# A helical minibinder against a DUF5667 protein, swap by swap

The surface covered by the binder consisted of two helical stretches and a proline-rich loop on a DUF5667 domain-containing protein from Anaerolineae. It mixed nonpolar side chains with threonines, amides and several acidic residues.

Target sequence: MRHVIRYCWVAVMLVVGACASEGGTPLPPLTVSPPPTPNFTGDCASSRDLADWLQYSTFYVTDFARVMSEAAAKGKGDMYKDVILMGRMRADYGGIAAPDCAEAAHTLLVNAMSEAVSNFQAYINGEADSLGNTVAQVLGQLDEVSAIQTDLNTRLENQLQQQQTGS

The starting design, a 77-residue minibinder: MDKDKLKVLIIKFFILMARGDLKITKKAAKLLNELDDADDDDVKKIYKKLKKLVKKAIKKYGSKDIKKILKLLKKLD

This is the structural model for those sequences.
């Protein structure tokens, strides 16, 4: 799959080049390529699904926090493309299903992203005077997501330990 | 080397570094992507890369939580 994707990207680059010529701030360099969209079953008894969700969600916690913080450091007139990117990240992440044990963290992450996008839009529209409280509040929510992810990763570790006794 | 246990430790490190250091976090995410399709020889390479990366993070940040991850990695070997 990944090897075939390398050979196909020449043709995709020609098409993307035509679309990407609009010159907006491209997506900031993500930590790496985004992990593949997970194929969740909705069941946390699946160690694979829980691990894949933890990997995917932590990518978005990391990258959303960075994009938001960098945007907040810019002038009001210089951040609109960053806010579009934040909205895209929220839409992309919000479109996945989470494993059942991760629903609280998933909902919190989506809500944190939504609050950030809404408040940044209000700021660039002149409807809010500052972003400082927004940034601090959203970063606190992302810390709470990270705490839940840590607990879920401990659950995953325990599940793998128990599975070793069967084989 | 247990591939699933290694993945849990990389995720633990990734969550911990998520808002700390972009360069280290980028490398951790790359190791996670590589692990999914890794054979036994590649798993050993990923383990060594993770161990080096965790040691670099300890030197840079000195965090108790990061030191705990190194201890867990040594147990995995």
């Amino acid at each position: 799959m990944r090897h075939v994707i390398r050979y196909c990207w020449v043709a995709v680059m020609l098409v993307v080049g035509a679309c990407a010529s609009e010159g907006g701030t491209p997506l900031p360099p993500l930590t790496v390529s985004p992990p593949p969209t997970p194929n969740f079953t909705g069941d946390c008894a699946s160690s694979r699904d829980l691990a894949d969700w933890l990997q995917y969600s932590t990518f978005y916690v990391t990258d959303f926090a960075r994009v938001m913080s960098e945007a907040a450091a810019k002038g009001k007139g210089d951040m609109y493309k960053d806010v579009i990117l934040m909205g895209r990240m929220r839409a992309d992440y919000g479109g996945i299903a989470a494993p059942d044990c991760a629903e609280a963290a998933h909902t919190l992450l989506v809500n944190a992203m939504s609050e950030a996008v809404s408040n940044f839009q209000a700021y660039i529209n002149g409807e809010a005077d500052s972003l400082g409280n927004t940034v601090a509040q959203v970063l606190g929510q992302l810390d709470e997501v990270s705490a839940i992810q840590t607990d879920l990763n401990t659950r995953l570790e325990n599940q793998l330990q128990q599975q070793q006794t069967g084989s | 080397m247990d591939k699933d246990k290694l993945k849990v430790l990389i995720i633990k490190f990734f969550i911990l570094m998520a808002r700390g250091d972009l360069k280290i976090t980028k490398k951790a995410a790359k190791l996670l992507n590589e692990l999914d399709d890794a054979d036994d020889d590649d798993v050993k390479k990923i383990y060594k890369k993770l161990k080096k990366l965790v040691k670099k993070a300890i030197k840079k940040y000195g965090s108790k939580d990061i030191k705990k991850i190194l201890k867990l990695l040594k147990k995995l070997d």

Every structure and every effect on binding described here was computed, not measured. Each variant was made from the running best and compared with it.

At the start, the binder's first helix lay against both helical stretches of the target, around Thr58 and Asn153. Its second helix reached the target's Gln55 and the loop at Val32.

## Variant 1: Asp36Asn

Asp36, in the binder's second helix, sat close to another negative charge, the target's Asp52. Swapping it for asparagine was predicted to boost binding. Asn36 formed a hydrogen bond with target Gln55, although binder Arg19 lost contact with target Ala65. The neutral amide probably relieved repulsion while supplying a hydrogen-bond donor in a side chain of similar size. The swap was carried forward.

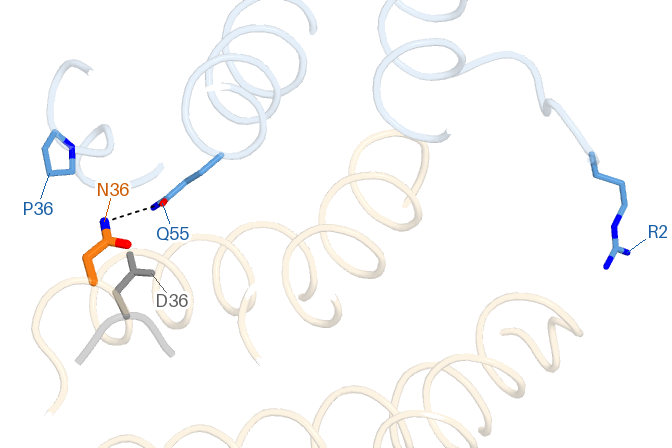
Asp36Asn is shown with the old side chain in gray, the new one in orange, and target Arg2, Pro36 and Gln55 in blue. Each close-up shows one of several predicted models, with close polar atoms joined by dashes; the text goes by what most predictions agree on, which may be fewer bonds.

## Variant 2: Phe14Thr

Phe14, in the binder's first helix, rested against the target's Thr58 and Phe59. Threonine here was predicted to diminish binding. Of those partners it kept only Thr58, and other contacts disappeared, including that of binder Ile15 with the same target residue. A short side chain probably could not cover the surface that the ring had covered, and Phe14 stayed.

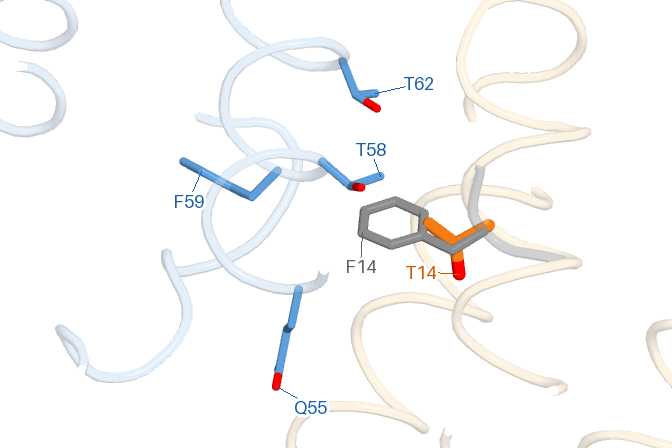
Phe14Thr is shown with target Gln55, Thr58, Phe59 and Thr62.

## Variant 3: Asn33Leu

In the second helix, binder Asn33 made hydrogen bonds to the target's Gln55 and to the backbone of its Ser33. The swap to leucine was predicted to diminish binding sharply and was dropped. No reliable bound arrangement emerged, so the new contacts were unknown. Leucine, though similar in size, lacked the amide that had plausibly tied the target's loop and helix to the binder.

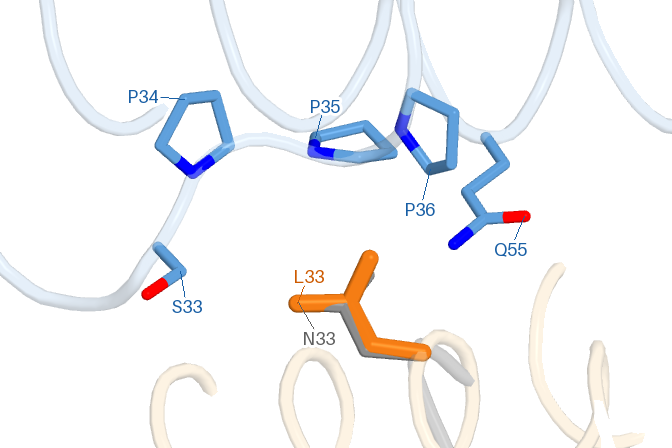
Asn33Leu is laid onto the earlier design's pose, beside target Ser33, Pro34, Pro35, Pro36 and Gln55.

## Variant 4: Ala18Thr

The small Ala18 of the binder's first helix touched the target's Thr62. Replacing it with threonine was predicted to boost binding. Thr18 made a hydrogen bond to that same target residue, while binder Val8 lost contact with target Leu160. A hydroxyl held on a branched side chain seemed to suit this polar neighbor, and Thr18 joined the running best.

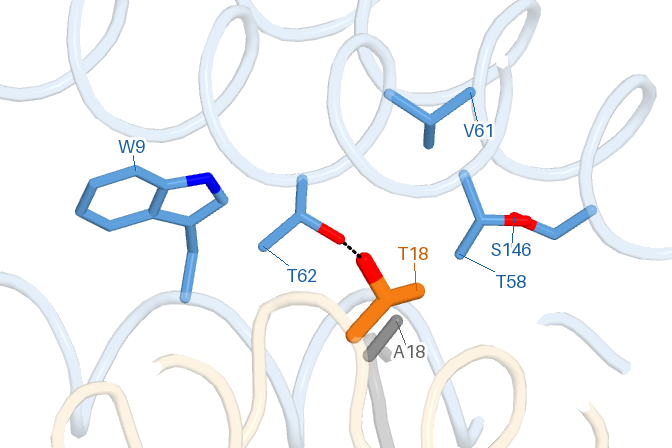
Ala18Thr appears with target Trp9, Thr58, Val61, Thr62 and Ser146.

## Variant 5: Lys7Arg/Gly20Ala

Both swaps fell in the binder's first helix. Lys7 touched target Ala51, formed a salt bridge with Asp52 and hydrogen-bonded to Gln55, whereas binder Gly20 had no lasting target contact. Together the swaps were predicted to diminish binding greatly, and neither was kept.

Arg7 retained only the salt bridge and came near the positive charge of target Arg48, while Ala20 found no partner. Repulsion and lost contacts at position 7 offered a plausible explanation, but the effects of the two swaps could not be separated.

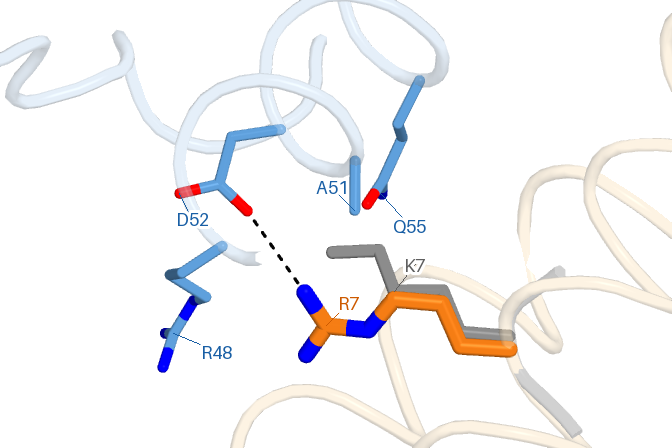
Lys7Arg is drawn with target Arg48, Ala51, Asp52 and Gln55.

## Variant 6: Leu31Ile

Leu31, in the binder's second helix, made no consistent contact with the target. Isoleucine was predicted to leave binding essentially unchanged. It also stayed off the interface, which probably explained why so conservative a swap mattered little. The running best kept leucine.

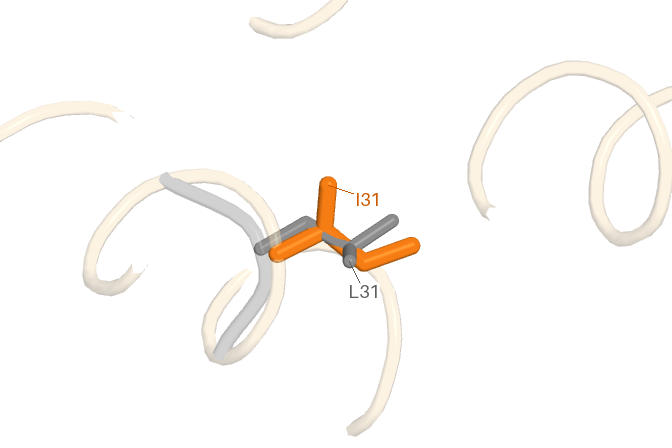
Leu31Ile is shown with no target residue near enough to draw.

## Variant 7: Lys26Leu

Binder Lys26, in the second helix, lay against Thr31 of the target's loop and hydrogen-bonded to it. A leucine in its place was predicted to boost binding. Leu26 settled against target Val32 instead, suggesting that a nonpolar pairing suited this loop better than a hydrogen bond from a flexible lysine. Elsewhere, binder Thr18 gained packing against target Thr62 as binder Phe14 lost it, and binder Arg19 gained a hydrogen bond to the backbone of target Leu139. Leu26 was carried forward.

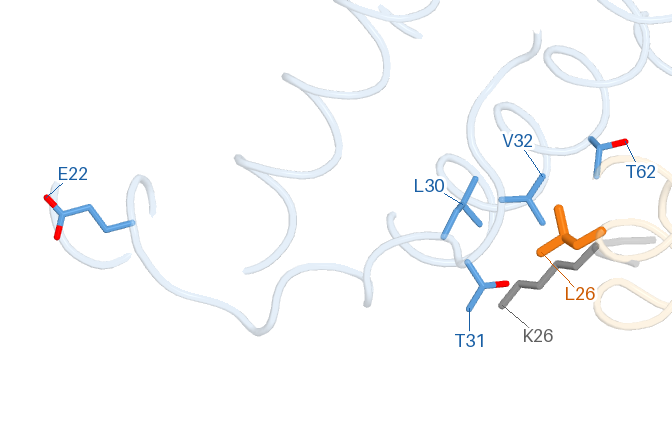
Lys26Leu appears with target Glu22, Leu30, Thr31, Val32 and Thr62.

## Variant 8: Phe14Gln

The binder's Phe14 ring, still against target Thr58 and Phe59, was exchanged for glutamine. This was predicted to diminish binding severely, so the ring stayed. Gln14 touched target Thr58 and hydrogen-bonded to Thr62 but lost Phe59, and the binder's Ile11, Ile15 and Thr18 each lost some packing. The new polar bond apparently could not repay the loss of nonpolar contact.

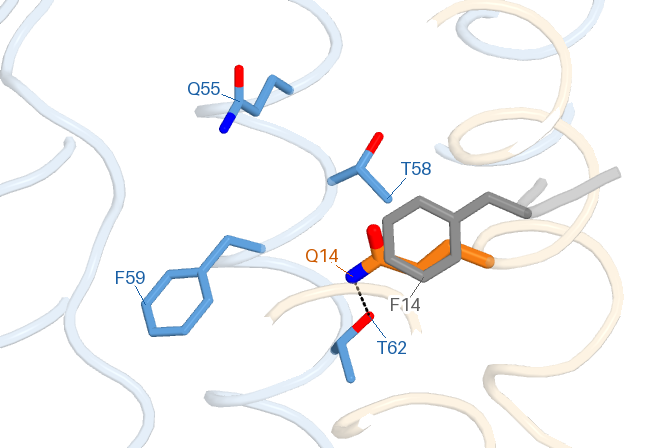
Phe14Gln is drawn beside target Gln55, Thr58, Phe59 and Thr62.

## Variant 9: Val8Ala

In the first helix, binder Val8 leaned on target Leu156 and Glu157 and had a backbone hydrogen bond with Asn153. Trimming it to alanine was predicted to diminish binding strongly. Ala8 kept the hydrogen bond and the Leu156 contact but no longer reached Glu157. Binder Lys5 gained contact with target Leu160, while binder Lys30 left target Val32. Reduced packing may have contributed, though these modest shifts hardly explained so large an effect. The swap was set aside.

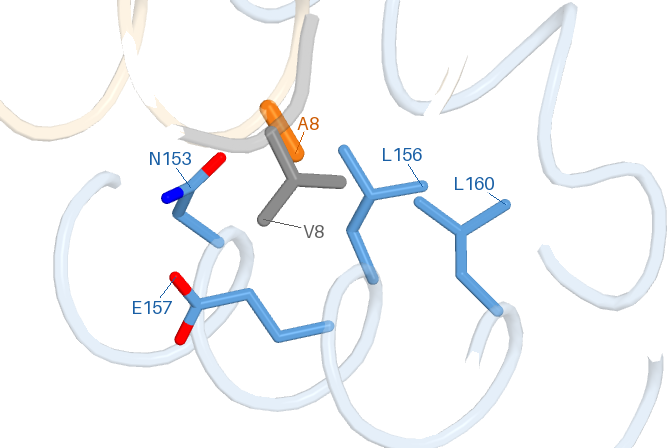
Val8Ala is shown with target Asn153, Leu156, Glu157 and Leu160.

## Variant 10: Asp4Asn

Asp4, near the beginning of the binder's first helix, touched target Leu160. Removing its charge with asparagine was predicted to diminish binding. Asn4 still touched that leucine, but the salt bridge between binder Lys12 and target Glu157 disappeared. Aspartate often stabilizes the amino end of a helix, so the effect may have been indirect. Asp4 remained.

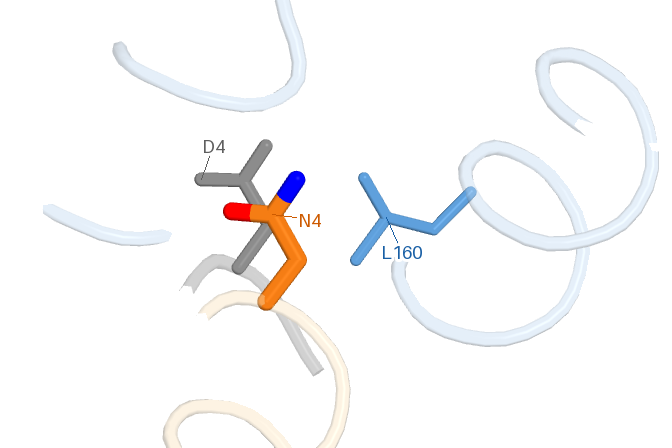
Asp4Asn appears beside target Leu160.

## Variant 11: Phe14Val

Valine replaced binder Phe14 over the target's Thr58 and Phe59. The swap was predicted to diminish binding by a wide margin and was discarded. Val14 only grazed target Thr58 and Thr62, suggesting that nonpolar character was insufficient without the ring's reach.

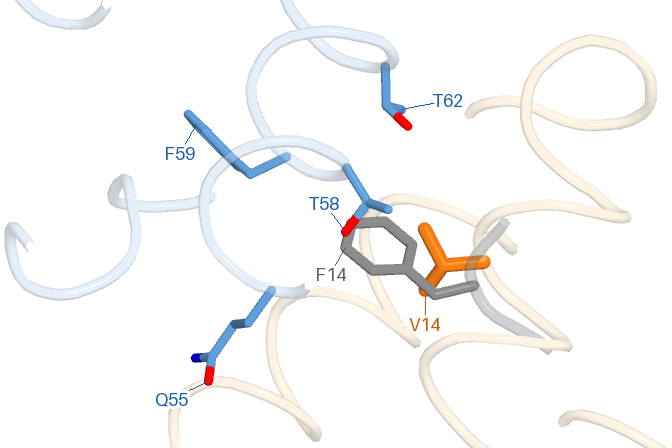
Phe14Val is shown with target Gln55, Thr58, Phe59 and Thr62.

## Variant 12: Val8Ala/Gly20Lys

This variant shortened binder Val8, the neighbor of target Asn153, Leu156 and Glu157, and put lysine at binder Gly20, which had no regular partner. The pair was predicted to leave binding about where it was, and the running best stood.

Ala8 again lost target Glu157, and Lys20 made no stable contact. Since Val8Ala alone had fared much worse, the lysine apparently compensated. The contacts did not show how, although longer-range attraction to the target's acidic residues or a steadier helix were possibilities.

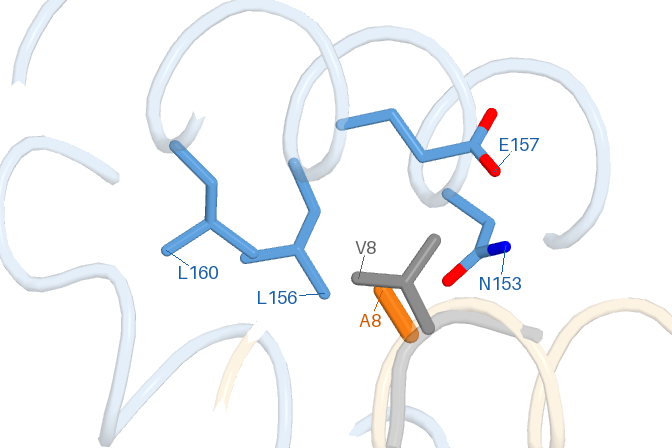
The Val8Ala swap of this pair is drawn with target Asn153, Leu156, Glu157 and Leu160.

## Variant 13: Asn33Pro

Binder Asn33 now touched target Pro35 as well as bonding to Gln55 and the Ser33 backbone. Proline at this position was predicted to diminish binding drastically. As with leucine, the binder could not be placed on the target with confidence. Loss of the amide was the likely common cause, and proline may also have distorted the helix. Asn33 was retained.

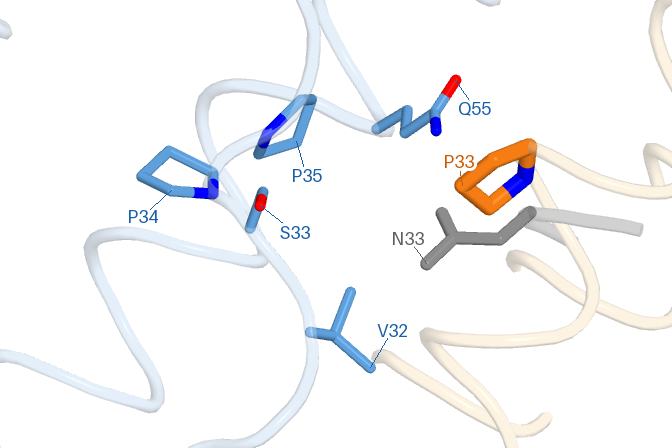
Asn33Pro appears with target Val32, Ser33, Pro34, Pro35 and Gln55.

## Variant 14: Phe14Asn

Binder Phe14, the partner of target Thr58 and Phe59, became asparagine. This was predicted to diminish binding steeply and was not adopted. Asn14 scarcely reached Thr58, and binder Ile15 lost its own contact there. Every replacement tried at position 14 had lost target Phe59, which pointed to a need for a large, probably aromatic side chain.

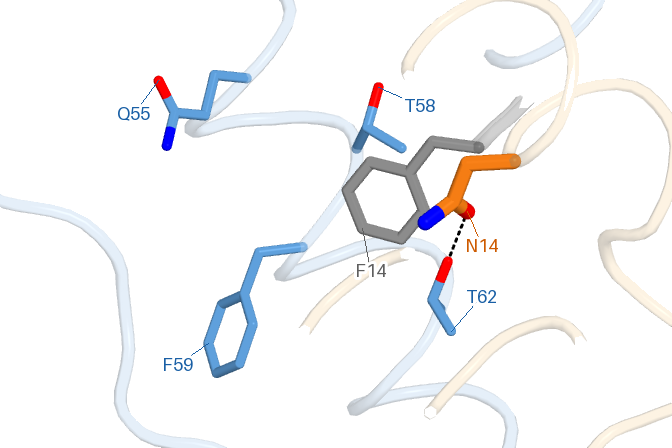
Phe14Asn is drawn with target Gln55, Thr58, Phe59 and Thr62.

## Variant 15: Thr18Ser

Binder Thr18 both pressed against target Thr62 and hydrogen-bonded to it. Serine, which keeps the hydroxyl but lacks the methyl group, was predicted to diminish binding markedly. Ser18 made only glancing contact with target Thr58, Thr62 and Ser146. The methyl had probably filled space and helped orient the hydroxyl, and threonine stayed.

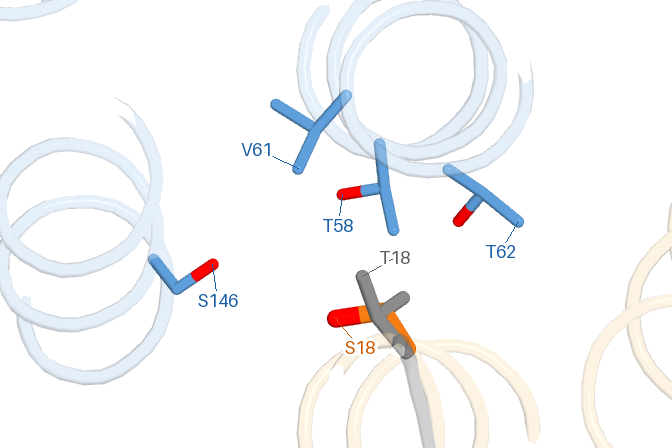
Thr18Ser is shown with target Thr58, Val61, Thr62 and Ser146.

## Variant 16: Val8Ala/Lys12Arg

In the binder's first helix, Val8 contacted target Asn153, Leu156 and Glu157, and binder Lys12 formed a salt bridge with that same glutamate. Swapping them for alanine and arginine was predicted to boost binding, and both swaps were kept.

Ala8 lost the Glu157 contact as before, Arg12 maintained the salt bridge, and binder Lys5 gained contact with target Leu160. Comparison with Val8Ala alone indicated that arginine more than offset the cost of alanine. Its broad guanidinium group perhaps engaged the glutamate better, but no new partner accounted for the difference, and Lys12Arg was never tried alone.

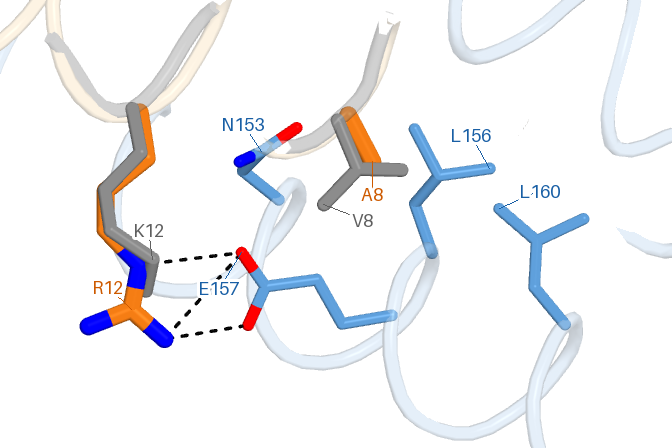
Val8Ala/Lys12Arg appears with target Asn153, Leu156, Glu157 and Leu160.

## The final design: Val8Ala/Lys12Arg/Ala18Thr/Lys26Leu/Asp36Asn

Variant 16 was the overall best. Its interface was modelled with confidence, and its accumulated swaps were predicted to boost binding greatly over the starting design.

Final sequence: MDKDKLKALIIRFFILMTRGDLKITLKAAKLLNELNDADDDDVKKIYKKLKKLVKKAIKKYGSKDIKKILKLLKKLD

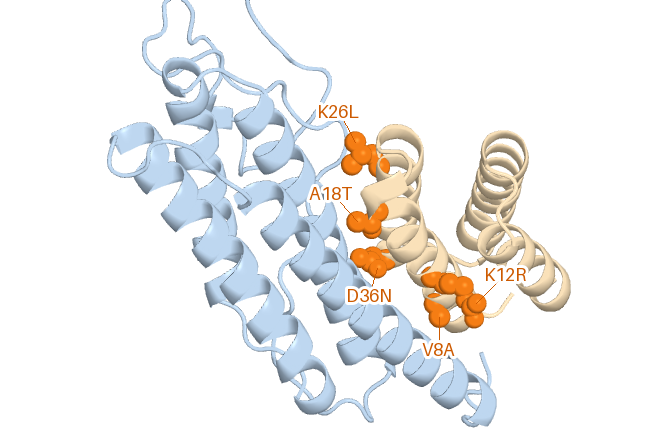
The whole final complex is shown with the target in pale blue, the binder in pale orange, and side chains that differ from the start as orange spheres.

## What this target wanted from a binder

On the binder's first helix, the predictions favored an aromatic ring at position 14 against target Thr58 and Phe59, and threonine at 18 to pack and hydrogen-bond with target Thr62. They also favored aspartate at 4, lysine at 7 facing target Asp52, and arginine at 12 facing target Glu157, at least alongside alanine at 8.

On the second helix, they favored a nonpolar leucine at 26 against target Val32, asparagine at 33 bridging target Ser33 and Gln55, and a neutral amide at 36, also bonded to Gln55.

They disfavored smaller side chains at binder positions 14 and 18, loss of the amide at 33, and trimming position 8 without a compensating swap. Like charges were also best avoided in these models: a negative one beside the target's Asp52 and, less certainly, a positive one reaching toward its Arg48.